# Substitutions in a minibinder against a Sphingobium chemotaxis protein

The target was a chemotaxis protein from Sphingobium, or possibly one domain of it. Its binding site combined strands, neighbouring loops and part of a helix.

Target sequence: MKQLYLFATLAGARVAIAAEEVEAVVRLTDIAPVPGLGRHVAGLSALRSRVLTVIDVAALIHGAATPAERRELAIIADIGGHSYGLMVDEVSDICWVPEGALPLRGRLDPVWMPYARAIVEHEAVPWLLVSPSGFLENGIADQAA

The starting design, a helical minibinder of 65 residues: GREQKRLVRDLVSTLRYLFREFGSVSPEELRRIVKEQLRALAKYFGYSGDEVEEMLAFVEEVLSQ

Computed backbone of the complex, before any changes:
């Protein structure tokens, strides 16, 4: 059964996200840092009358915060009743994929092992299928360690 | 208005959740952070000084709940 995916560059990797998990793609306004939270929580921003928690996925995956001047674009997802903006480098495409997702095969960068669920082929290259909620759940576990 | 009150409630709910899950905060520190974040967010929405003061007063009501 074909499925609709959003294709993006996230923390330097080609990722696919099921479009049903994406509310919107937005350009971020200024982000207000919140002291005392994990490094991957860049801060709060706003969309209309809603507060967004902005997640710096690169800080989570690679341990290095995205420079402020590169905090331009986010994928919006509603997770557990709260709005999140997952920072992305670029959104490449939104399209239907006839065969859907394929099992992970071959080598995967170990930093992506907790997050990648499958492969989606698009334009003859593999994209890592990820879920927005996966970055929150695994981020909590990493913080506890 | 009604939109401003929703923003205040959402801000308080969001910060309570984040500190519960990702950190810790005293009640006095939470109050301070909520107000600082509200002022920052109000800048992005373009709220007037009078609107911000009304929203700050509403913060106290929400935090007492």
């Amino acid at each position: 059964m074909k499925q609709l995916y959003l294709f993006a560059t996230l923390a330097g990797a080609r990722v696919a996200i099921a479009a049903e998990e994406v509310e919107a793609v937005v350009r971020l306004t200024d982000i207000a840092p919140v002291p005392g939270l994990g490094r991957h929580v860049a801060g709060l921003s706003a969309l209309r009358s809603r507060v967004l928690t902005v997640i710096d996925v690169a800080a989570l995956i690679h341990g290095a915060a995205t420079p402020a001047e590169r905090r331009e674009l986010a994928i919006i997802a509603d997770i557990g009743g709260h709005s999140y903006g997952l920072m992305v480098d670029e959104v490449s495409d939104i399209c239907w994929v006839p065969e859907g997702a394929l099992p992970l095969r071959g080598r995967l960068d170990p930093v992506w092992m907790p997050y990648a669920r499958a492969i989606v082929e698009h334009e003859a290259v593999p994209w890592l299928l990820v879920s927005p909620s996966g970055f929150l759940e695994n981020g909590i576990a990493d913080q506890a360690a | 208005g009604r939109e401003q009150k929703r923003l205040v409630r959402d801000l308080v709910s969001t910060l309570r959740y984040l500190f519960r899950e990702f950190g810790s905060v005293s009640p006095e520190e939470l109050r301070r952070i909520v107000k600082e974040q509200l002022r920052a967010l109000a800048k992005y929405f373009g709220y007037s000084g009078d609107e911000v003061e009304e929203m700050l007063a509403f913060v106290e009501e929400v935090l007492s709940q």

Every structure and binding outcome here was computed, and none was measured. Each trial altered the incumbent, the best design so far, and was compared with it.

## Trial 1: serine 13 to alanine, tyrosine 17 to tryptophan

On the binder's first helix, Ser13 grazed target His82 and Tyr17 rested against it. Predicted binding was weaker, and both substitutions were dropped. The variant could not be placed reliably, leaving the cause unclear.

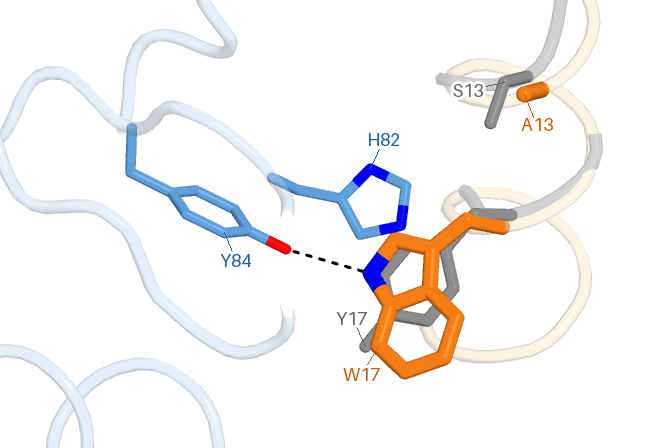
Tyrosine 17 to tryptophan and serine 13 to alanine, with old side chains gray, new ones orange, and target His82 and Tyr84 blue. Throughout, dashed lines are the polar contacts of just the one model drawn; the text goes by what most predictions agree on, which may be fewer bonds.

## Trial 2: glutamine 37 to leucine

Gln37, on the second helix, lay against target Ala32, Val34 and Leu44 and hydrogen-bonded to the Pro33 backbone. Predicted binding hardly changed, so glutamine stayed. Leucine kept only the Ala32 and Val34 contacts, and binder Phe45 lost target Arg48. The hydrogen bond appeared dispensable in this design.

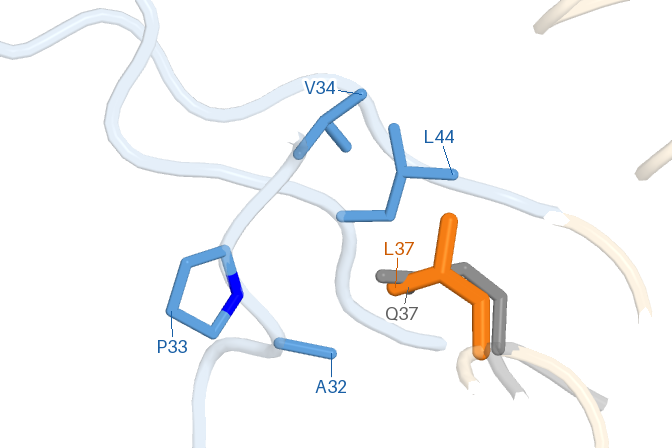
Glutamine 37 to leucine, with target Ala32, Pro33, Val34 and Leu44.

## Trial 3: tyrosine 17 to glutamine, leucine 18 to tyrosine

Tyr17 touched target His82, while its neighbour Leu18 nestled against target Leu37 and Thr53. The pair made predicted binding far weaker and was discarded. No dependable pose emerged. Tyrosine may have been too bulky at position 18, but neither substitution was tested alone.

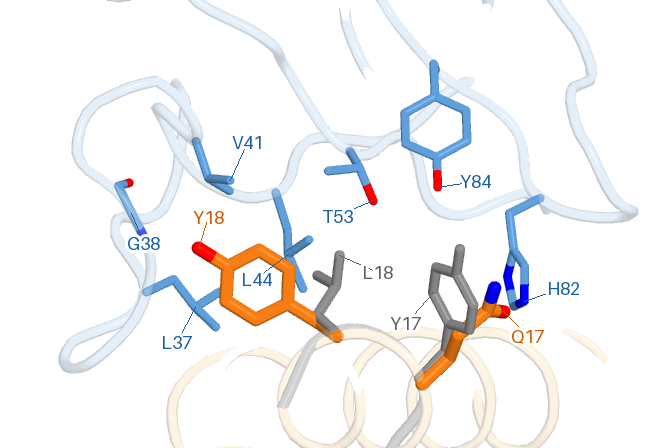
Leucine 18 to tyrosine and tyrosine 17 to glutamine, overlaid on the earlier pose, with target Leu37, Thr53 and His82.

## Trial 4: leucine 7 to histidine

Leu7, early in the first helix, only brushed target Ser49 and Val51. With histidine, predicted binding was weaker, so leucine remained. The variant's placement was uncertain, though a polar ring plausibly suited the valine's surroundings less well.

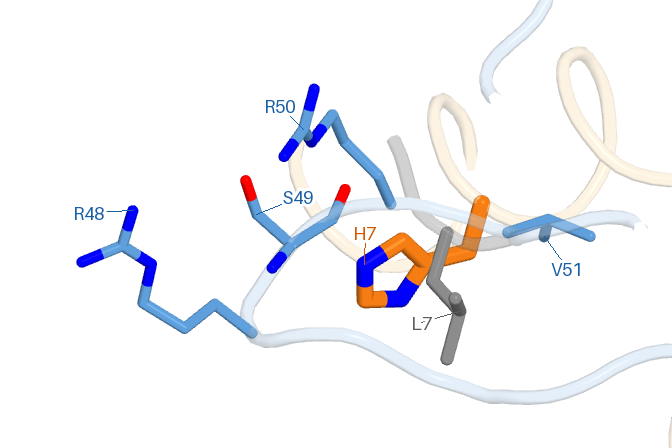
Leucine 7 to histidine, with target Ser49 and Val51.

## Trial 5: aspartate 10 to methionine, leucine 18 to glycine

In the first helix, Asp10 touched target Val51 and hydrogen-bonded to its backbone, while Leu18 met target Leu37 and Thr53. Weaker predicted binding left the incumbent in place. There was no trustworthy pose, but either change could have hurt: methionine cannot match aspartate's hydrogen bonding, and glycine removes packing and destabilizes helices.

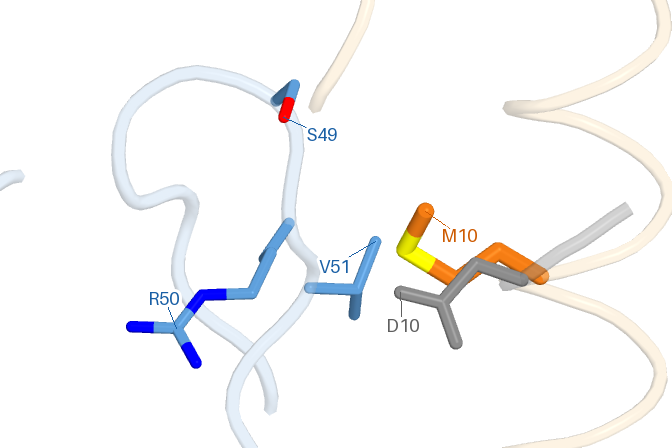
Aspartate 10 to methionine, with target Ser49, Arg50 and Val51.

## Trial 6: glutamate 3 to leucine, glycine 23 to methionine

Glu3, in the first helix, hydrogen-bonded to target Ser49, and Gly23, in the following loop, skimmed target Gly36 and Leu37. Predicted binding came out weaker, and neither substitution was kept. With the pose unresolved, a lost hydrogen bond and a strained loop were both possible explanations.

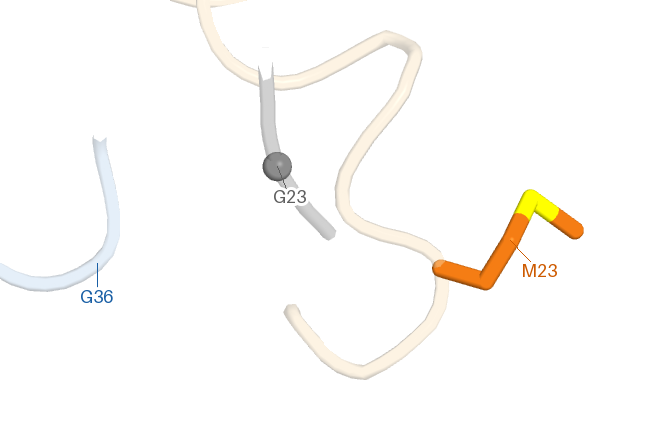
Glycine 23 to methionine, overlaid on the earlier pose, with target Gly36.

## Trial 7: tyrosine 17 to histidine

Tyr17 leaned on target His82. Histidine gave stronger predicted binding, and this variant became the incumbent. The smaller ring kept the His82 contact and added a hydrogen bond to target Tyr84, which probably explained the gain.

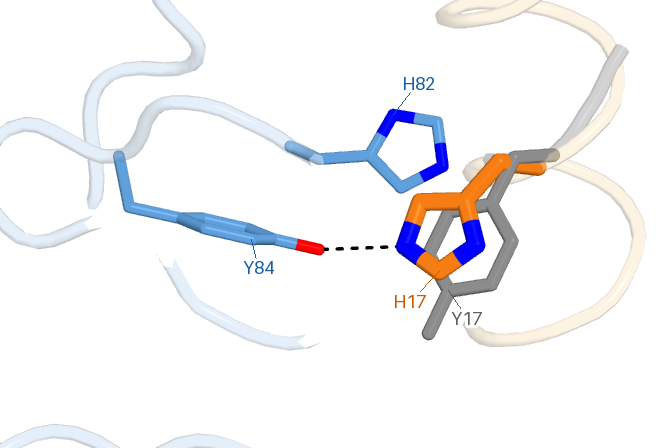
Tyrosine 17 to histidine, with target His82 and Tyr84.

## Trial 8: tyrosine 44 to methionine, glutamate 53 to lysine

Tyr44, on the second helix, contacted target Thr29, Asp30 and Ala46, hydrogen-bonding to the side chain and backbone of Asp30. Glu53, on the binder's third helix, had no lasting target contact. Predicted binding became far stronger, and both substitutions were carried forward.

Met44 gave up those hydrogen bonds and lay along target Asp30, Ile31, Ala32, Ser45 and Ala46. A flexible nonpolar chain may have fitted this surface better than a rigid ring. Binder Lys53 made no persistent contact, but could have contributed through charge or helix stability, so the credit belonged to the pair.

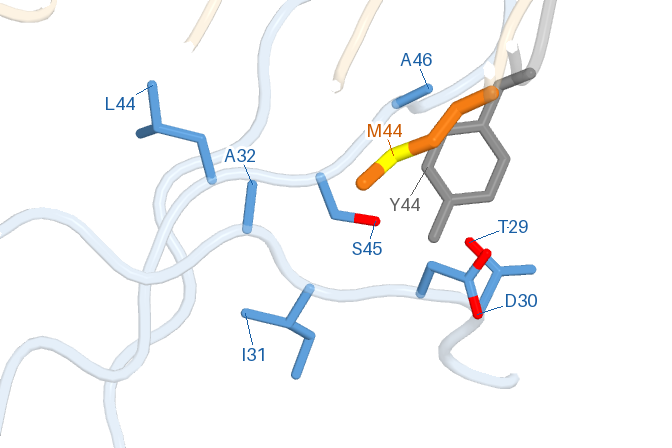
Tyrosine 44 to methionine, with target Thr29, Asp30, Ile31, Ala32, Ser45 and Ala46.

## Trial 9: leucine 11 to phenylalanine, isoleucine 33 to methionine

Leu11, on the first helix, lightly touched target Leu44 and Val51, and Ile33, on the second, sat against target Pro35. The result was far weaker predicted binding, and the incumbent stood. Phe11 pressed on target Leu44 and Met33 still met Pro35, so the contacts did not explain the loss. Crowding by the ring was one possibility.

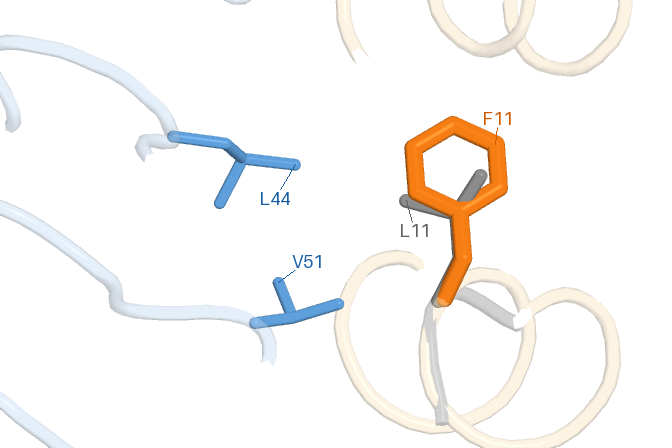
Leucine 11 to phenylalanine, with target Leu44 and Val51.

## Trial 10: glutamine 37 to valine, phenylalanine 45 to leucine

Gln37 hydrogen-bonded to the target's Pro33 backbone and touched its Val34 and Leu44. Further along the second helix, Phe45 covered target Ala46, Arg48 and Ser49. Predicted binding was much weaker, and the pair was rejected.

The binder adopted a different pose, with Val37 against target Leu44 and Val51, and Leu45 against target Leu37. Shrinking both side chains may have removed support for the original arrangement.

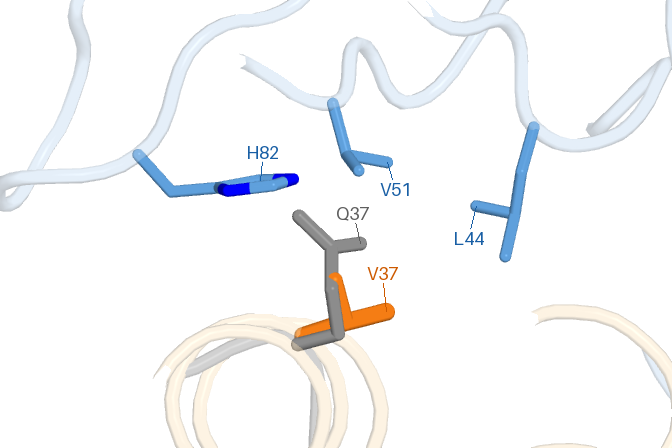
Glutamine 37 to valine, with the old binder overlaid on the new pose beside target Leu44, Val51 and His82.

## Trial 11: glutamate 21 to tyrosine

Glu21, late in the first helix, just reached target Ile140. Tyrosine left predicted binding about level and was not retained. Its ring rested on target Gly139, a peripheral contact that apparently added little.

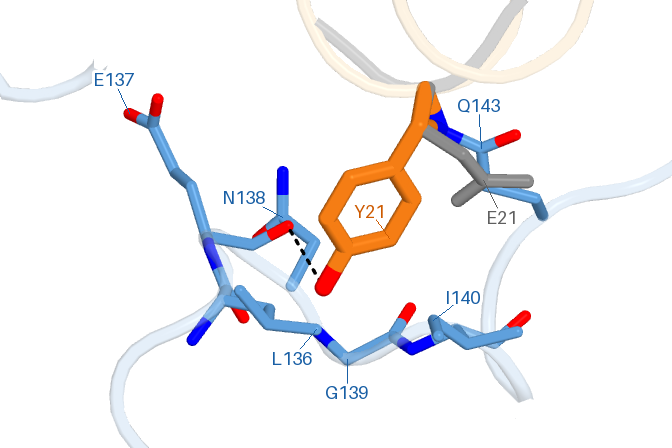
Glutamate 21 to tyrosine, with target Gly139 and Ile140.

## Trial 12: histidine 17 to tyrosine, phenylalanine 45 to tryptophan

Binder His17 touched target His82 and hydrogen-bonded to Tyr84, while Phe45 lay against target Ala46, Arg48 and Ser49. Together the substitutions produced stronger predicted binding and a new incumbent.

Tyr17 kept the His82 contact without the hydrogen bond. Trp45 met target Ala46 and Val51 and hydrogen-bonded to the Arg48 backbone, which phenylalanine's ring cannot do. Target Ser49 also gained a hydrogen bond with binder Glu3, a backbone hydrogen bond with Arg6, and packing from Leu7. Since tyrosine had fared worse than histidine in trial 7, tryptophan was the likelier source of the gain, although it was not tested alone.

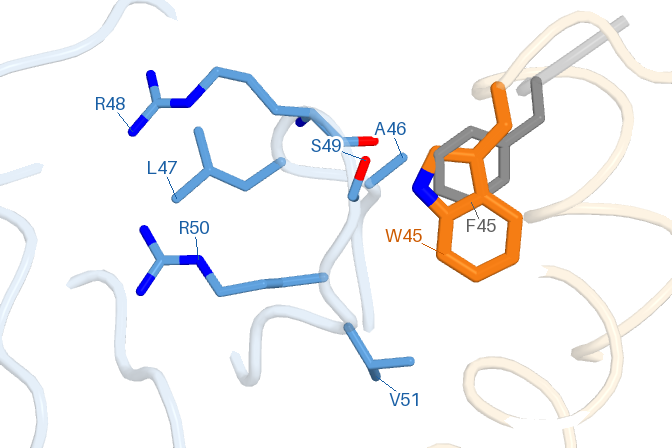
Phenylalanine 45 to tryptophan, with target Ala46, Arg48, Ser49 and Val51.

## Trial 13: serine 13 to asparagine

Ser13 made only glancing contact with target His82. Predicted binding was essentially unchanged, and serine stayed. Asparagine found no consistent partner, suggesting that this position contributed little.

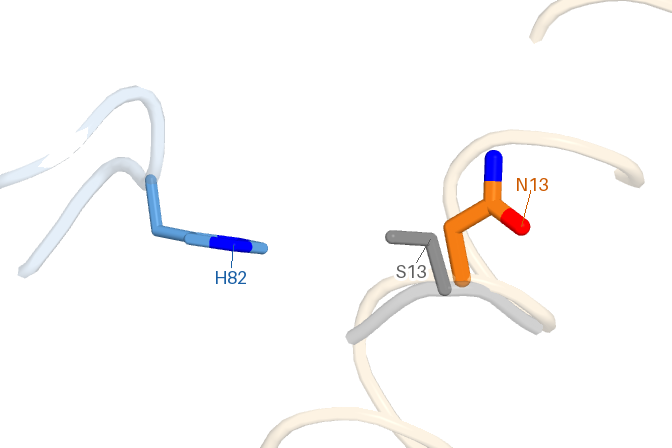
Serine 13 to asparagine, with target His82.

## Trial 14: serine 13 to alanine, phenylalanine 19 to tyrosine

Ser13 grazed target His82, and Phe19, on the same helix, lay over target Val34, Gly36 and Leu37. Predicted binding held steady, so the incumbent remained.

Ala13 still grazed His82. Tyr19 kept the ring's contacts and added packing and a backbone hydrogen bond with target Pro35. Hydrogen bonds from binder Phe22 and Gln37 to the backbones of target Gly38 and Ala32, respectively, disappeared, perhaps offsetting that addition.

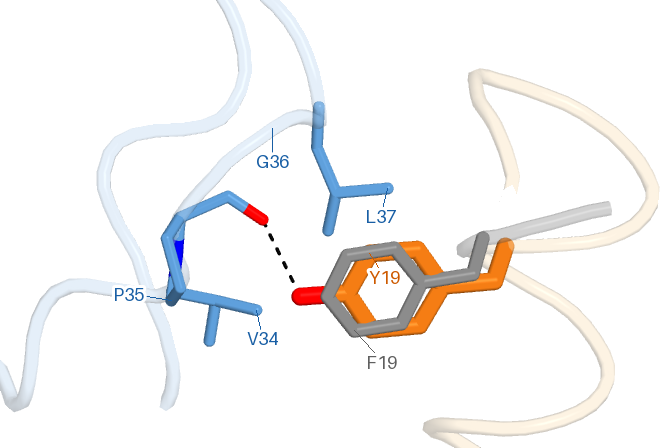
Phenylalanine 19 to tyrosine, with target Val34, Pro35, Gly36 and Leu37.

## Trial 15: leucine 11 to isoleucine

Leu11 brushed target Leu44 and Val51. Its isomer made no appreciable difference to predicted binding and was not adopted. Ile11 skimmed only Val51, and binder Phe22 lost its backbone hydrogen bond with target Gly38. Similar size and chemistry probably made the swap tolerable.

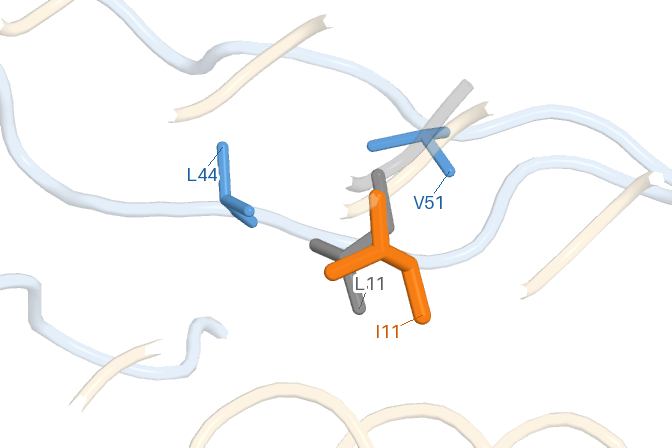
Leucine 11 to isoleucine, with target Leu44 and Val51.

## Trial 16: glutamate 21 to valine

Glu21 lightly touched target Ile140 and Gln143. With valine, predicted binding was about the same, and glutamate stayed. Val21 settled against Ile140, but binder Phe22 lost both that partner and its hydrogen bond with target Gly38, suggesting an even trade.

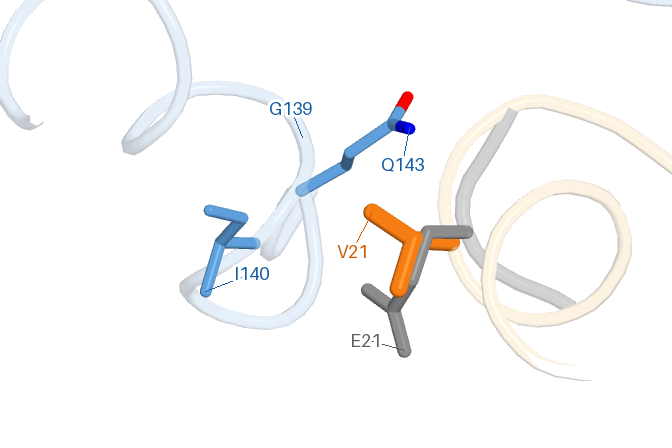
Glutamate 21 to valine, with target Gly139, Ile140 and Gln143.

## The resulting design

The best design came from trial 12, with far stronger predicted binding than the start. It carried tyrosine 44 to methionine, phenylalanine 45 to tryptophan and glutamate 53 to lysine, while position 17 had returned to tyrosine.

Final sequence: GREQKRLVRDLVSTLRYLFREFGSVSPEELRRIVKEQLRALAKMWGYSGDEVKEMLAFVEEVLSQ

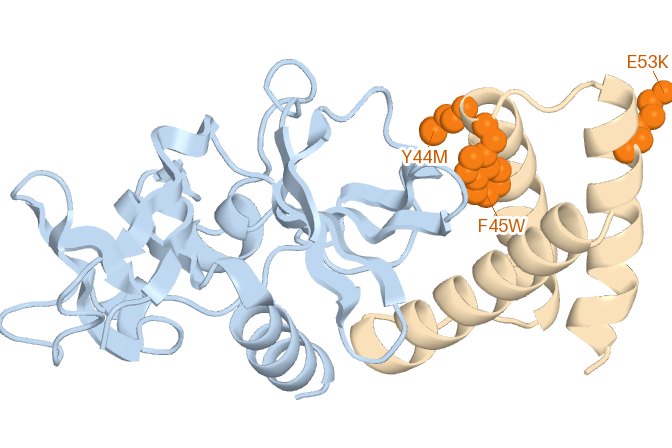
The final complex, with the target pale blue, the binder pale orange and side chains differing from the start as orange spheres.

## What this target wants from a binder

The predictions favored a largely nonpolar face built from two helices. On the first, binder Leu15, Leu18, Phe19 and Phe22 covered the target around Val34, Leu37, Leu44 and Ile140. Polar Glu3, Arg6 and Asp10 supplied hydrogen bonds around target Ser49 and Val51. At binder position 17, histidine outdid tyrosine in direct comparison, but was never combined with Trp45.

On the second helix, alongside the packing of Ile33, Gln37 and Leu41, the predictions favored flexible methionine at 44 and a large, hydrogen-bond-donating ring at 45, though each arrived with another substitution. Binder positions 13 and 21 tolerated changes without benefit, as did 11 with isoleucine and 37 with leucine.

The predictions disfavored histidine at binder position 7. On the less certain evidence of paired substitutions, they also argued against replacing Leu18, Glu3, Asp10 or Gly23, placing tryptophan or glutamine at 17, combining Phe11 with Met33, and shrinking 37 and 45 together.